Side-chain changes in a minibinder against a housefly odorant-binding protein

The target is general odorant-binding protein 19d-like from Musca domestica.

Target sequence: MKVFWILIFLAAADCDEIVKPNTRCSGEFLQNAIKRCAQAYGATEDDLKDVIYFKPAANHKMKCFRACVFTECKAFTNDGSLVANIPQTTAFLTSRRNASHYQIVEEIGEDCLNKLSSYDDTCELAEQYMQCIGNNTPDDVNLEGSY

Starting minibinder: MFDPEQQRRLEAAERRLAELERRRANAEGMSERELAELEYDIEGTKQHIMMLRLAKEFAEERAQ

Predicted starting complex, target first:
């Protein structure tokens, strides 16, 4: 029966639940990292809104604001590449209100990580990763939630 | 001055968190999966509130 196959797929989908990445970058730590980086780079409310809604940084200095937060969150390896688990971190931070959106964003993050060239400038690397996420996430996936 | 639209989003997120926490307080009979999804929604809503409050703090510091 075709209904039986649908029920089997729904039960298997339960195995795609939320993966909590091994990251310190959430909650109070993330808040304080953003505050420290904002002070260092002169970021304003508008610059933080650009981060929240995955909009392009206003200028190179604000790309470096993003890289500062990435550094605080240990999202770069010692040689300046993005860490392998950044797609899981991205999905966890942006899809917490909807577990099915976690898998979508994680997959987009993997694709973005695979597409990115090596950059000498970690400010550009942080920006390009965030723009890739924002540009490739469907409109109906709410990266920050709609209320 | 904090953007009025962002203030509305913050207040809506705070109301949602209160509702989710009421559901958690009345979680008797929920399956393990339902509880895990509820905890995920609570944590995600808290994270979103934190980001909006931080943006509000930046706006208020700039106004000084």

Nothing here was tested at the bench; the structures and all effects on binding are computed predictions.

The first mutant combines Y40A, E43A and Q47V in the binder's second helix. Y40 packs against target I18, S95, R96 and A99 and hydrogen-bonds to S95, Q47 touches target R96 and bonds to the backbone of G27, and E43 has no regular partner. The modelled interface deteriorates sharply, and the starting design remains the baseline. No reliable binding mode emerges, perhaps because an aromatic ring and two hydrogen-bonding groups disappear together.

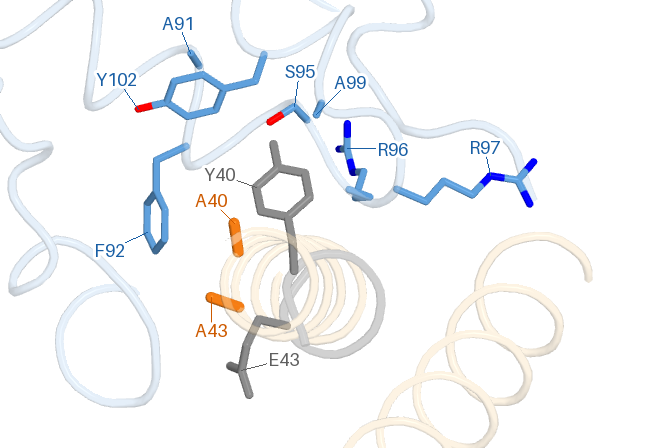
Y40A and E43A near target S95, R96 and A99, with old side chains in gray, new ones in orange and target residues in blue. The close-ups each come from a single predicted structure, whose polar contacts are dashed; the description keeps to bonds found in a majority of the models.

The next changes are R9Y, A55M and R62D. R9, in the first helix, hydrogen-bonds to target Y53; in the second, A55 grazes target E45 and L48, and R62 rests on target T44. Computed binding goes down, and none is kept. Y9 loses its partner, M55 presses on target L48, K49 and I52, and D62 bonds to the backbone of target E45 while bringing a negative charge close to it. Repulsion, crowding or the lost bond could each be responsible.

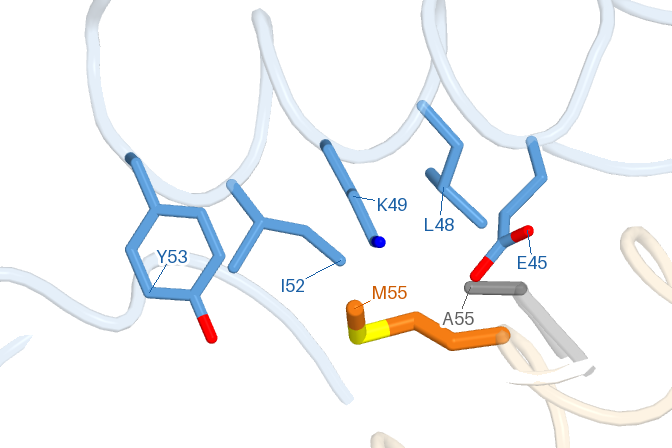
A55M beside target L48, K49 and I52.

H48F alters a second-helix histidine that lies against target R97 and Y147. The modelled interface improves greatly, and this mutant becomes the baseline. F48 packs against target R96, E144 and Y147, suggesting that a larger, nonpolar ring fits well between these loops.

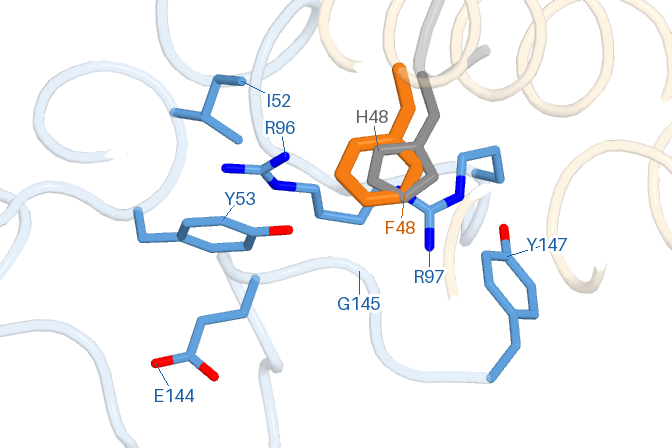
H48F among target R96, R97, E144 and Y147.

A12W and Q47N follow. A12, in the first helix, touches target Y147, and Q47 now leans on target L93. Computed binding holds steady, so the baseline stands. W12 extends to target R97 and G145, and N47 bonds to the backbone of target G27. These gains may be offset as binder A13 leaves target Y147 and binder Y40 leaves target S95.

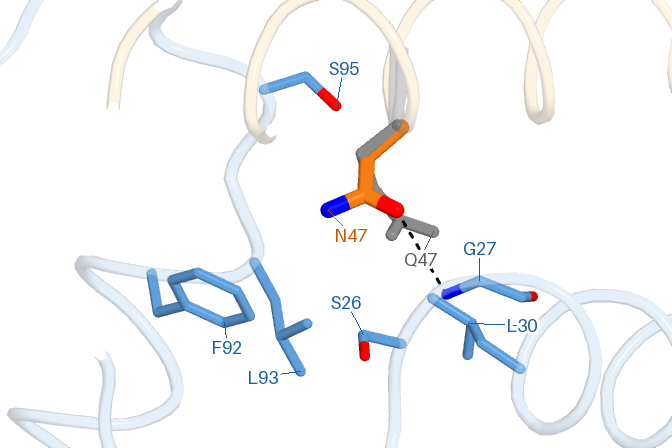
Q47N near target S26, G27 and L93.

Another mutant carries Q6R, D41N and F58A. Q6, in the first helix, contacts target K49 and hydrogen-bonds to Y53; D41 touches target R97; and F58, late in the second helix, covers target A38, T44, E45 and L48. It is expected to be a much weaker binder and is dropped. The model cannot place it with confidence. Losing the broad phenyl ring is a plausible cause, as is putting arginine beside a target lysine.

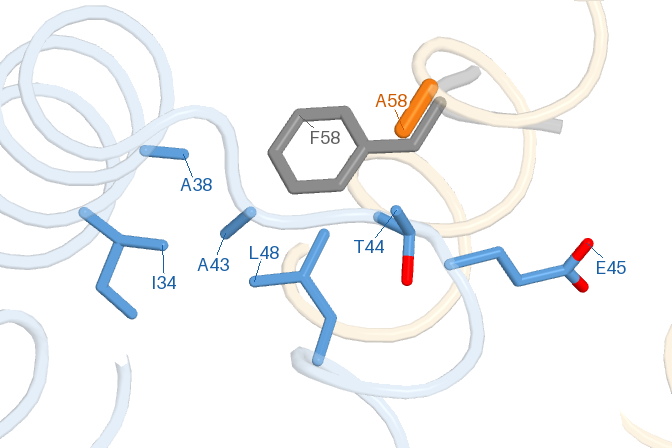
F58A opposite target A38, T44, E45 and L48.

R33N and F58Y pair that same phenylalanine with a second-helix arginine that only brushes target D16 and E17. The modelled interface deteriorates severely, and both changes are discarded. N33 makes no lasting contact, while Y58 keeps target A38, E45 and L48 but loses T44. The added hydroxyl may suit this snug site poorly, although so small a shift in contacts hardly explains so large a fall.

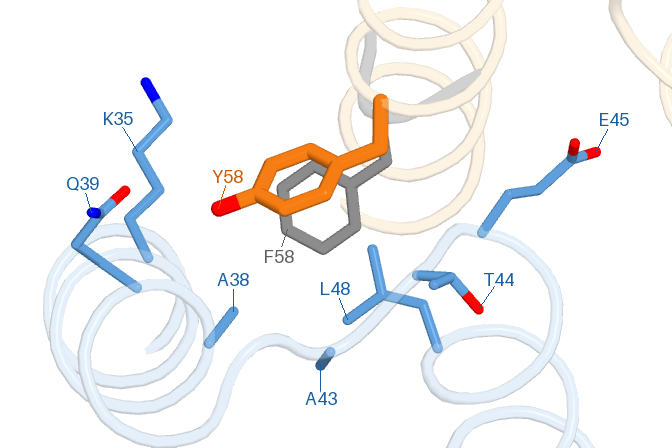
F58Y against target A38, T44, E45 and L48.

R8V replaces a first-helix residue with no consistent target contact. Computed binding is essentially unchanged, as is the baseline. Valine finds no partner either, so the position probably matters little to the interface.

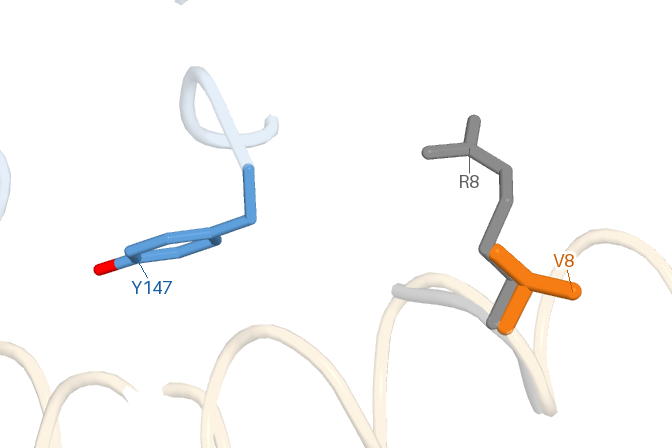
R8V shown with target Y147.

L52F enlarges a second-helix leucine that just reaches target I52 and Y53. This mutant is expected to be a weaker binder and is set aside. The ring packs on both residues, but binder R9 loses its contact with target Y53. The extra bulk may displace a useful neighbour.

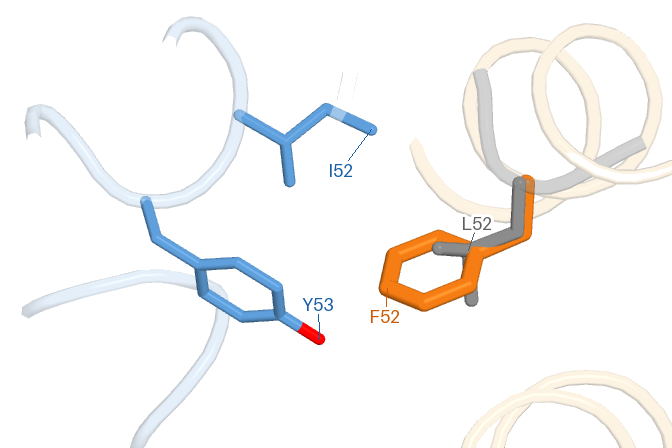
L52F facing target I52 and Y53.

A13W, Q47A and L54S span both helices. A13 touches target Y147, Q47 touches target L93, and L54 nestles against target Q31, I34 and K35. Computed binding goes down steeply, and the baseline is retained. No dependable complex is predicted. Serine probably cannot replace leucine's hydrophobic packing, though the bulky tryptophan or the shortened residue 47 may contribute.

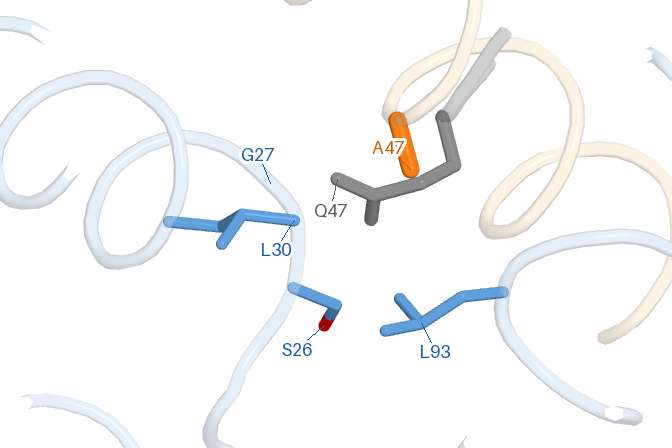
Q47A near target S26, G27, L30 and L93.

R62K exchanges one positive side chain for another where the binder meets target T44. The modelled interface is about as good as before, and arginine stays. Lysine has no settled partner, which implies that the T44 contact is worth little alone.

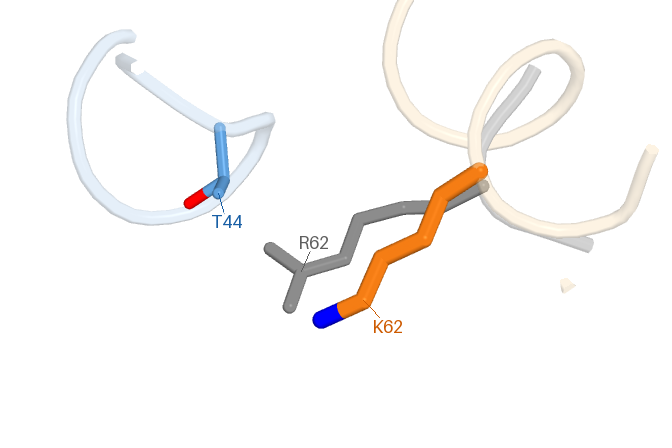
R62K beside target T44.

E37W changes a second-helix glutamate in glancing contact with target A99. There is no real movement in computed binding, and the change is not adopted. Tryptophan packs on target I18 and A99, but added surface at this edge apparently brings little benefit.

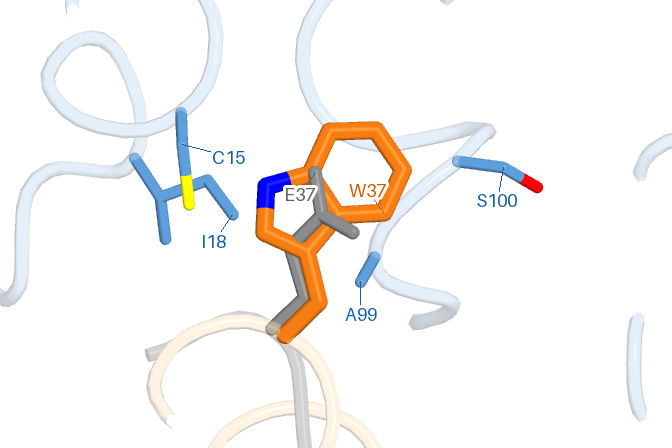
E37W near target I18 and A99.

E32D, R33Y and L54A all lie in the second helix. E32 has no stable partner, R33 skims target D16 and E17, and L54 packs on target Q31, I34 and K35. The modelled interface deteriorates, so the baseline holds. Neither D32 nor Y33 engages the target, and A54 scarcely reaches target Q31 and L48. Lost leucine packing is the likeliest reason, consistent with the earlier serine mutant.

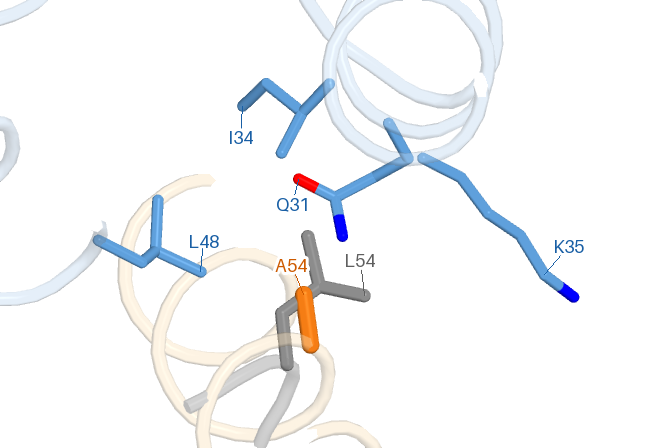
L54A opposite target Q31, I34, K35 and L48.

Q6D and Q47D turn two glutamines into aspartates. Q6 contacts target K49 and Y53, and Q47 contacts target L93. Computed binding goes up, and both join F48 in a new baseline. D6 keeps the hydrogen bond to target Y53 and forms a salt bridge with K49, despite the like charge of nearby E45. D47 packs on target S26 and bonds to the backbone of G27. Since N47 made that bond without a net gain, the salt bridge may be the larger contribution, but neither change is tested alone.

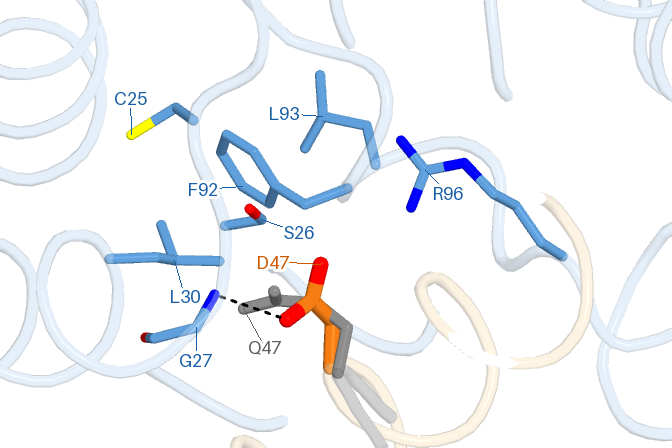
Q47D near target S26, G27 and L30.

M30L and A55V come next. M30, in the loop between the helices, has no regular target contact, while A55 now packs on target L48. The mutant is expected to bind about as well as the baseline and is not carried forward. L30 of the binder stays clear of the target. V55 adds target K49, but binder F58 slips off target T44, possibly an even trade.

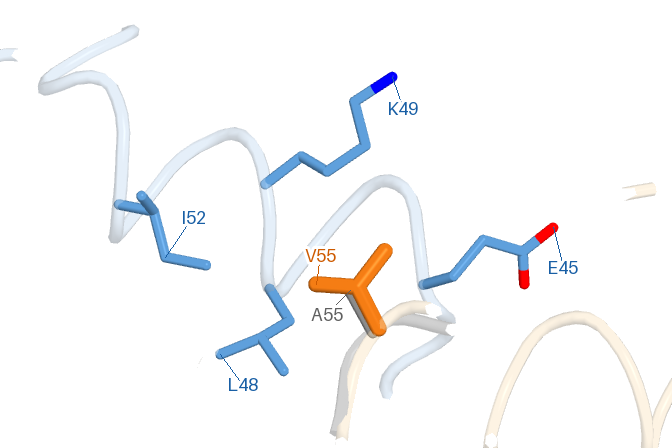
A55V beside target L48 and K49.

A55V, again replacing the alanine against target L48, is then paired with E11D, at a first-helix position without a steady partner. Computed binding stays level, and the baseline is unaltered. D11 remains unengaged and V55 repeats its contacts, so valine seems tolerated here without being useful.

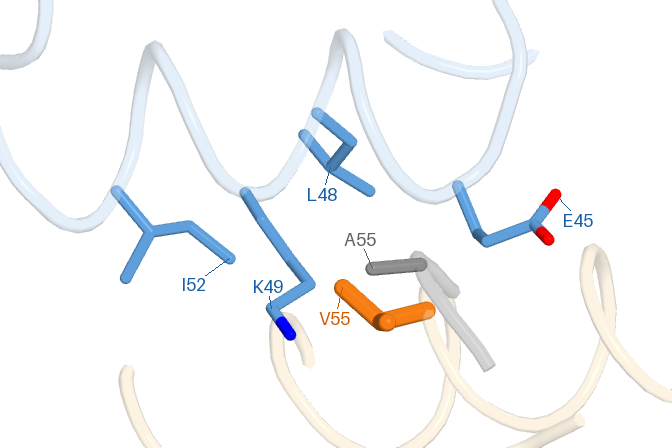
A55V, from the mutant with E11D, near target E45, L48 and K49.

D3E, R33E and F48H are made together. D3, in the N-terminal loop, lightly touches target E45 and K49; R33 now forms a salt bridge with target D16; and F48 lies against target I52 and R97. The modelled interface improves, and this mutant becomes the baseline. E3 only grazes target K49, E33 has no partner, and the restored H48 brushes target I52, R97 and Y147. Elsewhere, the backbone of binder M1 gains hydrogen bonds to target E45, D46 and K49, and binder D6 no longer sits close to E45. A better-seated N-terminus may explain the gain. Phenylalanine helped greatly on its own earlier, so this result does not show that histidine is preferable.

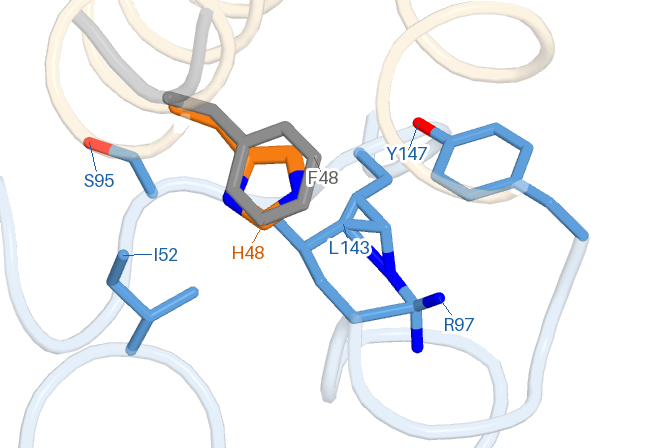
F48H among target I52, R97 and Y147.

This is the best design overall. It differs from the start by D3E, Q6D, R33E and Q47D, has a confidently modelled interface, and is expected to be a much stronger binder.

Final minibinder: MFEPEDQRRLEAAERRLAELERRRANAEGMSEEELAELEYDIEGTKDHIMMLRLAKEFAEERAQ

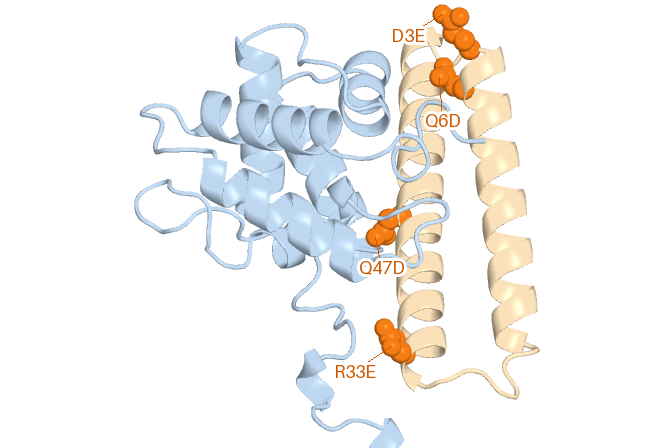
The whole final complex, with the target in pale blue, the binder in pale orange and side chains that differ from the start as orange spheres.

For this target, the predictions favor a hydrophobic helical face, formed by binder M50, M51, L54 and F58, laid across target L30, I34, A38, L48 and I52. Leucine at 54 and phenylalanine at 58 appear worth preserving: every mutant altering either fares worse in the model, although each carries other changes too. Binder positions 52 and 55 seem to have limited room, suiting leucine at the former and alanine or valine at the latter.

Around this core, the predictions favor aspartate at binder position 6 for target K49 and Y53, aspartate at 47 for the backbone of target G27, and an N-terminus able to hydrogen-bond near target E45 and D46. They also tentatively support keeping binder R9 and Y40, and a ring at 48, where phenylalanine helps in one setting but is dispensable in another. The model argues against shrinking the core side chains or enlarging residue 52, and less firmly against a positive charge at 6 or a negative one at 62. Large aromatics at peripheral positions 12 and 37 add contacts without a predicted gain in binding.